# Shaping a minibinder for a VbhA antitoxin domain

The target is an antitoxin VbhA domain-containing protein from Pseudomonadota, and the sequence used here may be just one domain of it. Its binding site is almost entirely helical, with hydrophobic side chains set among charged ones, many of them arginines and lysines.

Target sequence: MVRSKFDAALEKRDAVKNAEADGLVADSMDVRKALMERVHAGEITLSQAQDELKRIKRNAKKNGLVTRHQAFSRG

The binder has 77 residues and meets the site with two helices and nearby loops.

Starting design: SKSDAEKAEILRQIILDEIKSFPVFKDKDISVDVTLDNGNLSVTITIKGGDEKKLKLNLPVIKDPIEDAVKKFKEAK

A model of the two together, with the target as the first chain:
């Protein structure tokens, strides 16, 4: 079945959300929300949150995970 | 097939939902404007919450998911 490119993009977004729910994504939306909650609470700075996100992405492969960008990029 | 107006509304809601999912923005007035004009996609995000000029979405923690979605929809035009 041929589908529009727009529908394929919607399906890709849903696939990424499913991968996050399955715990396969290192820098998931939940991780990002938690970092921003700590910034809002004054526990860490914005710069520290960005550094932590960078560390999480760098360590994804050795932890058996993918980054969110990688999940979007693969089919 | 979806019209440009329908596509723009779907993307607007997606972006708004992603921004609002962050607790720091939950109680903020957020306006997302999406225009799809002859294959040209434009997204404008405005946040109102006390001092509008001091809030930015120029942080990779928040911006990366939005940019990934926009890029995919631009490729789908």
């Amino acid at each position: 079945m041929v589908r529009s490119k727009f529908d394929a993009a919607l399906e890709k977004r849903d696939a990424v959300k499913n991968a996050e729910a399955d715990g396969l994504v290192a820098d998931s939306m939940d991780v990002r929300k938690a970092l921003m909650e700590r910034v809002h609470a004054g526990e860490i700075t914005l710069s520290q949150a960005q550094d932590e996100l960078k560390r999480i992405k760098r360590n994804a492969k050795k932890n058996g995970l993918v980054t969110r960008h990688q999940a979007f990029s693969r089919g | 097939s979806k019209s440009d107006a329908e596509k723009a509304e779907i993307l607007r809601q997606i972006i708004l939902d992603e921004i609002k999912s962050f607790p720091v923005f939950k109680d903020k007035d957020i306006s997302v404007d999406v225009t799809l004009d002859n294959g040209n996609l434009s997204v404008t995000i405005t946040i109102k919450g006390g001092d509008e000029k001091k809030l930015k979405l120029n942080l990779p923690v928040i911006k990366d998911p939005i940019e990934d979605a926009v890029k995919k929809f631009k490729e789908a035009k």

Every structure and outcome here is a prediction, and none comes from a binding experiment. Each step makes one or more substitutions in the working design, the best variant so far, and is compared with it.

## 1. L57K

Q: Binder L57, in helix 2, has no steady contact with the target. What does L57K do?

A: The variant ranks worse, and no reliable binding pose emerges. The starting contacts do not explain why.

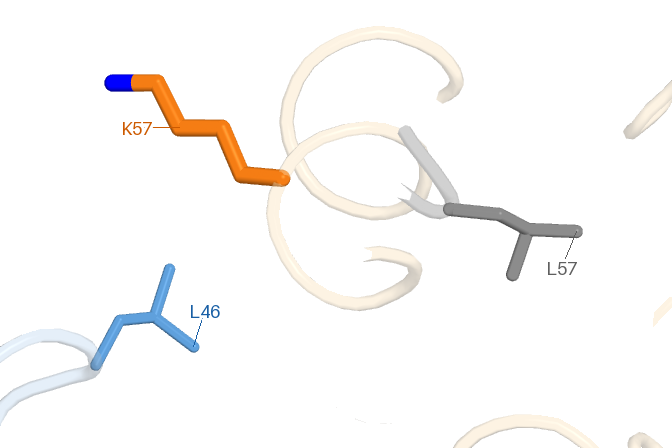
L57K overlaid on the earlier pose near target L46, with the old side chain gray, the new one orange and the target's residues blue. Only one of the repeated predictions is pictured each time, with dashes for its possible hydrogen bonds; the discussion ignores those that don't recur across predictions.

## 2. F22M

Q: From a binder loop, F22 rests against target M29, R32, K33 and M36. How does F22M fare?

A: Computed binding goes down, and the binder cannot be placed with confidence. Methionine is hydrophobic too, but probably cannot replace a broad, rigid ring spanning four residues.

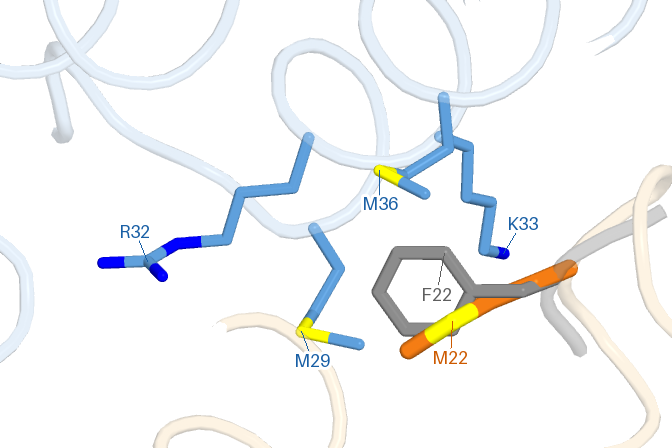
F22M overlaid on the earlier pose, with target M29, R32, K33 and M36.

## 3. P65K

Q: P65, in binder helix 2, touches target M29, R32 and R68. What happens with P65K?

A: The calculation disfavors it and finds no dependable pose. A long, positive side chain likely fits poorly beside two arginines, where compact proline sits comfortably.

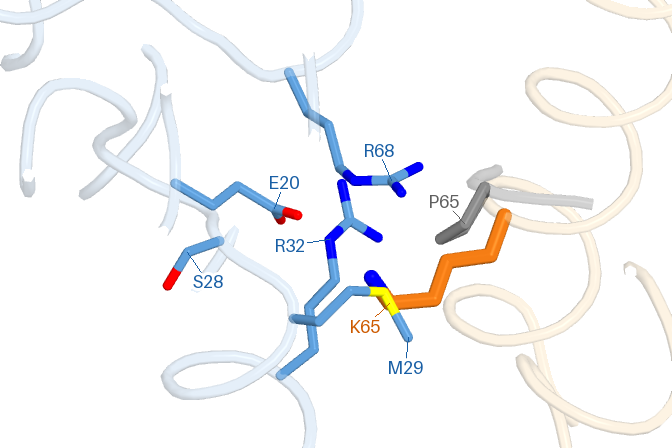
P65K overlaid on the earlier pose, with target residues including M29, R32 and R68.

## 4. L59W

Q: Binder L59, also in helix 2, leans on target L46. What comes of L59W?

A: Predicted affinity is lower. The pose is uncertain, so crowding by the bulky indole ring is only a possible reason.

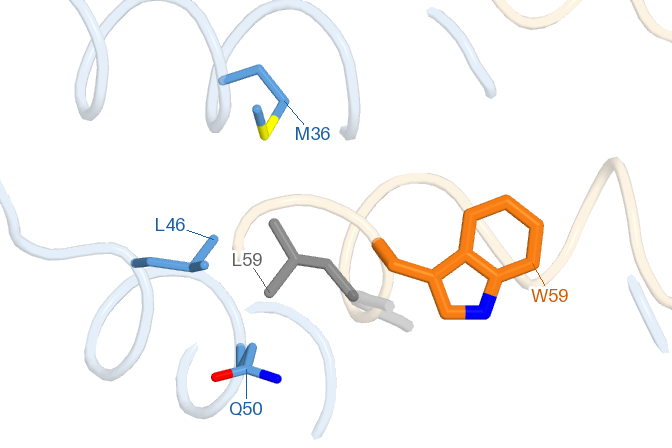
L59W with target M36, L46 and Q50.

## 5. F73R

Q: Late in helix 2, binder F73 covers target F6, A9 and L10. What is the effect of F73R?

A: The modelled interaction gets weaker, with no trustworthy pose. This nonpolar patch presumably offers little to a charged side chain. The starting sequence remains the working design.

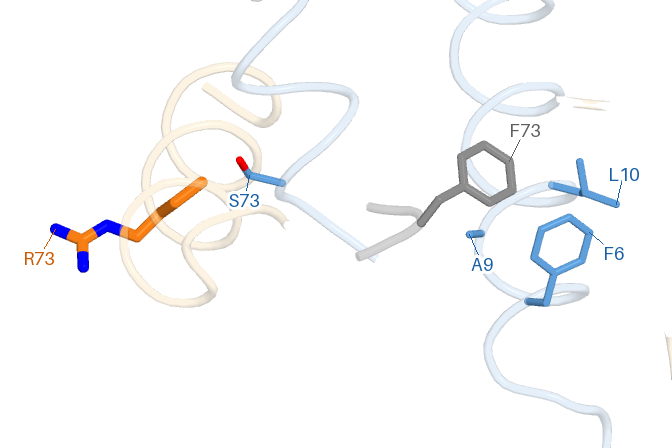
F73R overlaid on the earlier pose, with target F6, A9, L10 and S73.

## 6. N58M + A69L

Q: In binder helix 2, N58 has no steady target contact and A69 only grazes target F72. How does N58M + A69L compare?

A: It ranks better and becomes the working design. L69 reaches target R13 and F72, while M58 still has no regular partner. Binder L57 takes over from L59 against target L46, and binder K72 gains target A9. Binder P60 loses its backbone hydrogen bond to target R32, and V61 loses target L53. Leucine plausibly fills space that alanine leaves empty, but neither substitution is tested alone.

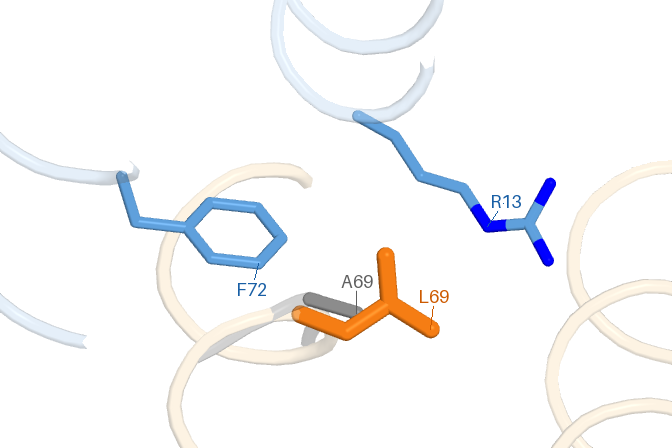
A69L with target R13 and F72.

## 7. D64Q

Q: Binder D64, in helix 2, forms salt bridges with target R32 and K57. What follows when D64Q removes its charge?

A: Computed binding is about the same, and D64 stays. Glutamine hydrogen bonds to both partners, which may make up for the salt bridges.

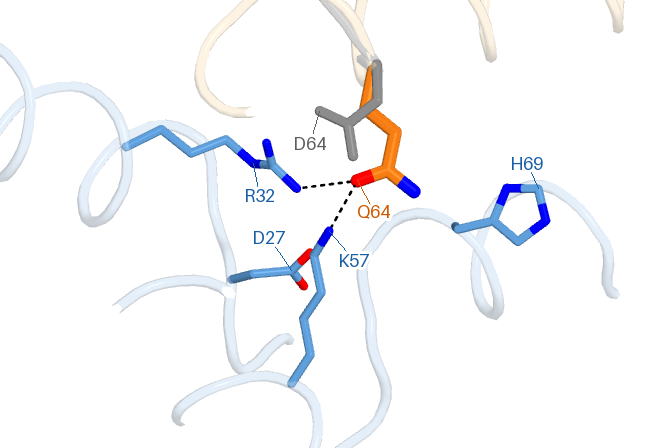
D64Q with target D27, R32, K57 and H69.

## 8. V24D

Q: Binder loop residue V24 lies against target H40. Where does V24D rank?

A: Roughly level, so V24 is kept. Aspartate still touches H40 and adds a hydrogen bond to it, and binder E18 gains a salt bridge with target R68. However, binder F22 and P23 lose target M36 and E37, respectively. The gains and losses may cancel.

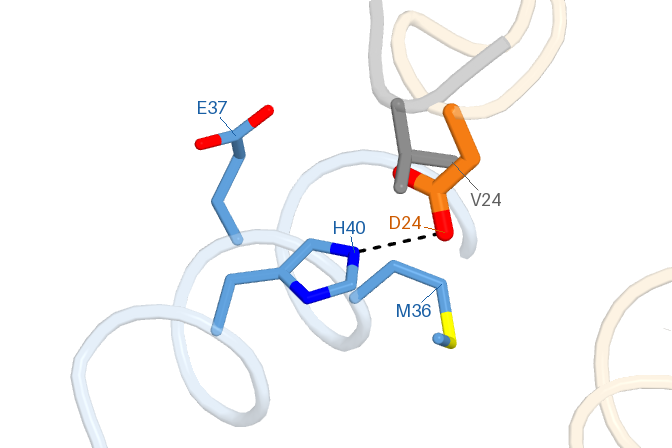
V24D with target M36, E37 and H40.

## 9. E18K + F22T

Q: E18, in binder helix 1, makes a salt bridge with target R13, and binder F22 contacts target M29, R32, K33 and M36. What does E18K + F22T do?

A: Predicted affinity is far lower, and no convincing pose remains. Lysine would face a like charge, and threonine is much smaller than the ring it replaces. Either or both could be responsible.

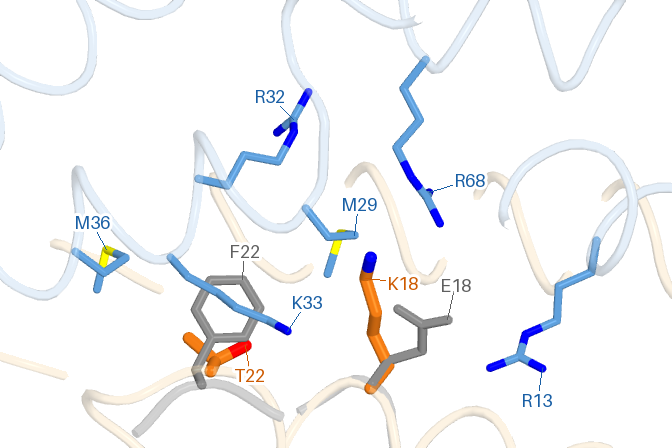
E18K + F22T overlaid on the earlier pose, with target R13, M29, R32, K33, M36 and R68.

## 10. P65Q + A76E

Q: In helix 2, binder P65 now touches target M29 and R32, while A76 touches target K5. How does P65Q + A76E fare?

A: The pair is disfavored by the calculation. Q65 contacts target R32 and R68 but not M29, and E76 contacts target K5 and F6. Binder F25 gains target M36. Binder K72 loses a hydrogen bond to the backbone of target F72 and comes near the positive target K12. Lost packing and repulsion may both contribute.

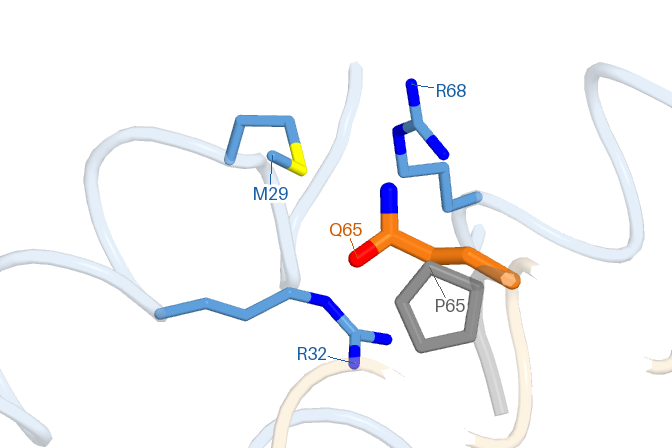
P65Q with target M29, R32 and R68.

## 11. K7I

Q: Binder K7, in helix 1, lies along target F6. What happens with K7I?

A: Computed binding goes down. Isoleucine touches the same residue, so the contacts offer no explanation.

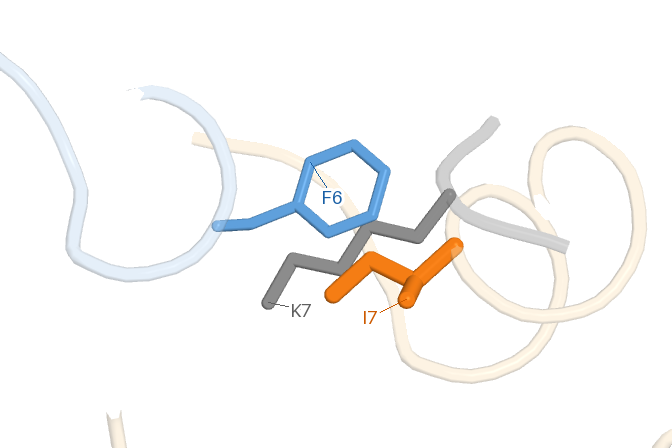
K7I with target F6.

## 12. P60Q

Q: P60, early in binder helix 2, sits against target Q50. What is the effect of P60Q?

A: The modelled interaction gets far stronger, and Q60 joins the working design. It rests on target L46, and its backbone hydrogen bonds to Q50. Binder V24 and F25 gain target M36, and M58 gains target H40. Unlike proline, glutamine has a backbone NH and more freedom, which may let this whole region settle more closely.

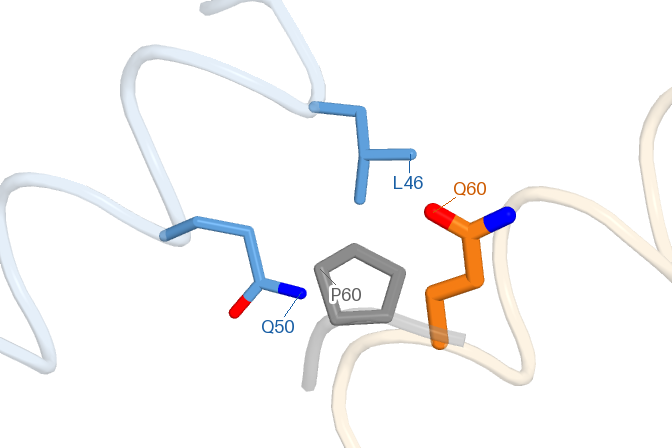
P60Q with target L46 and Q50.

## 13. P23I

Q: Binder P23, in the loop beside F22, contacts target E37. How does P23I compare?

A: It ranks far worse, and the binder's placement becomes unreliable. This proline may hold the loop in a shape that presents its neighbors to the target.

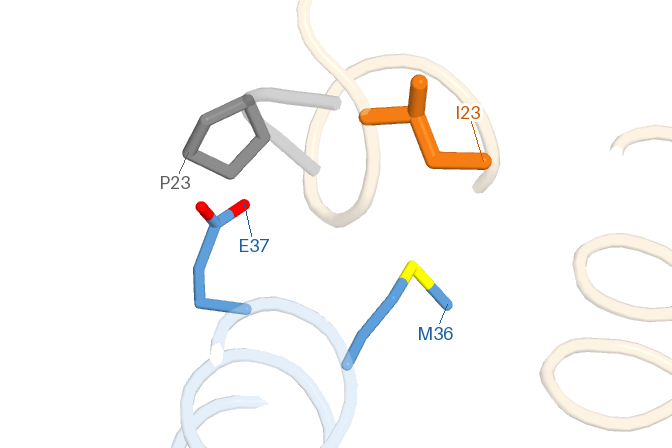
P23I overlaid on the earlier pose, with target M36 and E37.

## 14. V61I

Q: Binder V61, in helix 2, touches target R32 and M36, and its backbone hydrogen bonds to R32. What does V61I do?

A: Predicted affinity is higher, and I61 is carried forward. It keeps those contacts and adds target L46. One extra carbon seems to extend the hydrophobic packing while preserving the branched shape.

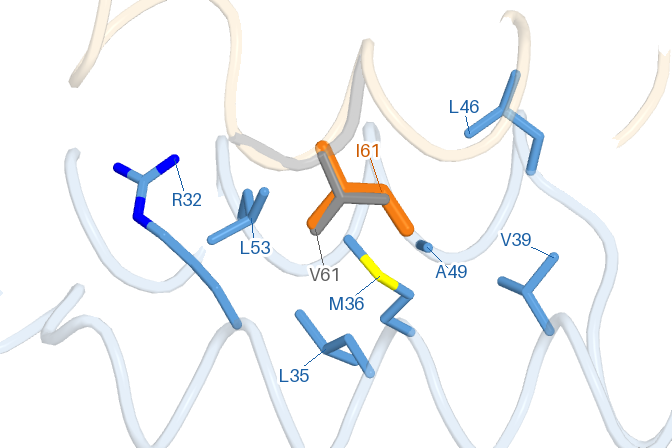
V61I among target residues including R32, M36 and L46.

## 15. K77Q

Q: K77, the binder's last residue, has no consistent target contact. What comes of K77Q?

A: Computed binding goes up, so the working design takes Q77. It merely brushes target F6, too little to explain the result. Removing a positive charge near a site rich in lysine and arginine might help.

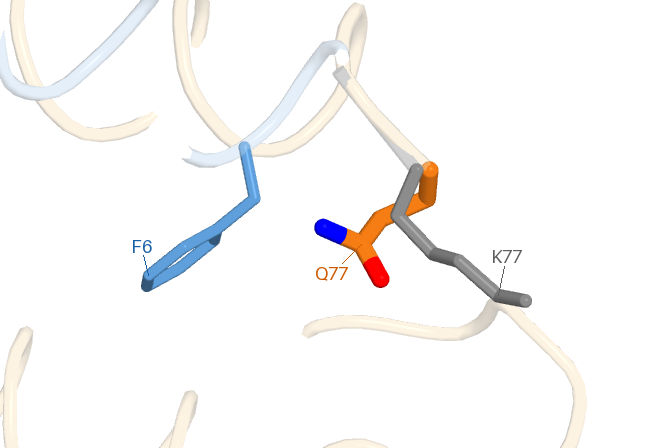
K77Q with target F6.

## 16. A76W

Q: Binder A76 ends helix 2 against target K5. Where does A76W rank?

A: Far worse than the working design. The binder adopts a different pose, with W76 against target M36 and H40 and hydrogen bonded to E37 and H40. These contacts belong to another arrangement, and the original one may not accommodate so large a ring.

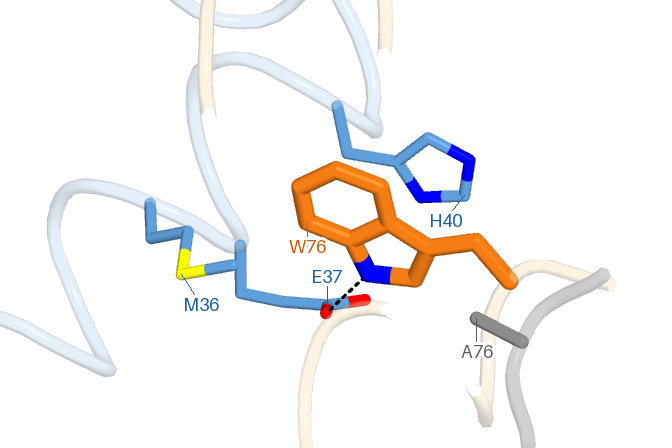
A76W with target M36, E37 and H40, the old binder overlaid on the new pose.

## 17. K72M

Q: In helix 2, binder K72 contacts target A9 and F72. What happens with K72M?

A: Predicted affinity is essentially unchanged, and K72 stays. Methionine keeps both contacts and adds target K12, suggesting that a long side chain serves here with or without a charge.

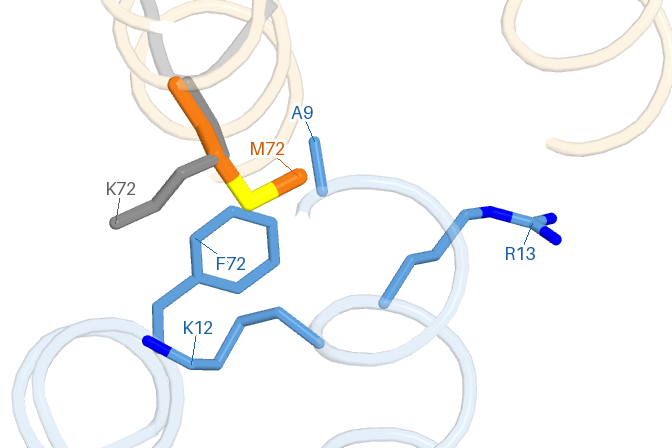
K72M with target A9, K12, R13 and F72.

## 18. I10Y + A76Y

Q: Binder I10, in helix 1, touches target F6, and binder A76 touches target K5. How does I10Y + A76Y fare?

A: The modelled interaction gets weaker. Both tyrosines keep the old partners, with Y10 adding target L10 and Y76 adding target A8 and A9. Binder K72 gains target K12, but binder K2 loses its salt bridge with target D7, and I62 loses target M29. The added bulk may shift the binder, though neither ring can be singled out.

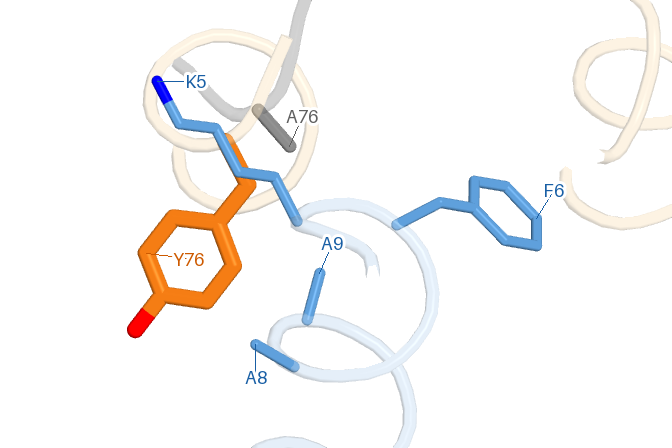
A76Y with target K5, F6, A8 and A9.

## The resulting design

The best design carries N58M + P60Q + V61I + A69L + K77Q. It ranks far better than the start, and its interface is predicted with confidence.

Final design: SKSDAEKAEILRQIILDEIKSFPVFKDKDISVDVTLDNGNLSVTITIKGGDEKKLKLMLQIIKDPIEDLVKKFKEAQ

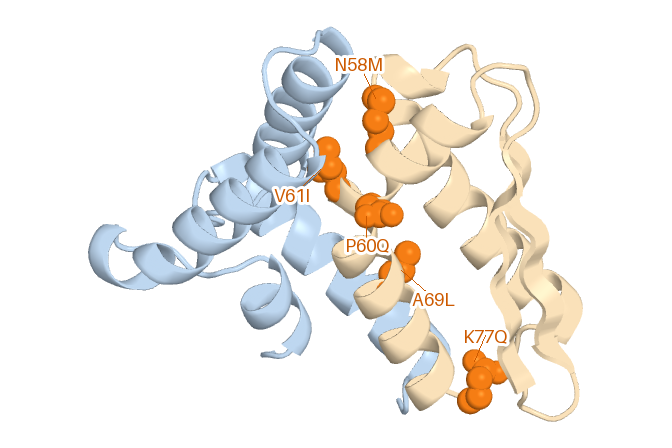
The whole final complex, with the target pale blue, the binder pale orange and the side chains that differ from the start as orange spheres.

## What this target wants

The predictions favor hydrophobic cover over two regions. Around target M29, M36 and L46, they favor an aromatic ring at binder position 22, proline at 23, leucine at 57 and isoleucine at 61. Glutamine is strongly preferred to proline at 60, so the value of a proline depends on where it sits.

Around target F6, A9, L10, R13 and F72, the favored design places binder I10, F73 and L69, the last tested only together with M58. Among polar positions, binder E18 pairs with target R13, while position 64 can meet target R32 and K57 with either aspartate or glutamine. At the binder's end, glutamine is preferred to lysine.

The calculations disfavor positive charges at binder positions 57, 65 and 73, tryptophan at 59 and isoleucine at 7. Every variant that replaces compact P65 or small A76 ranks worse, although several carry a second substitution. Extra contacts alone do not ensure higher predicted affinity: the predictions favor side chains that fit the available space and preserve the overall pose.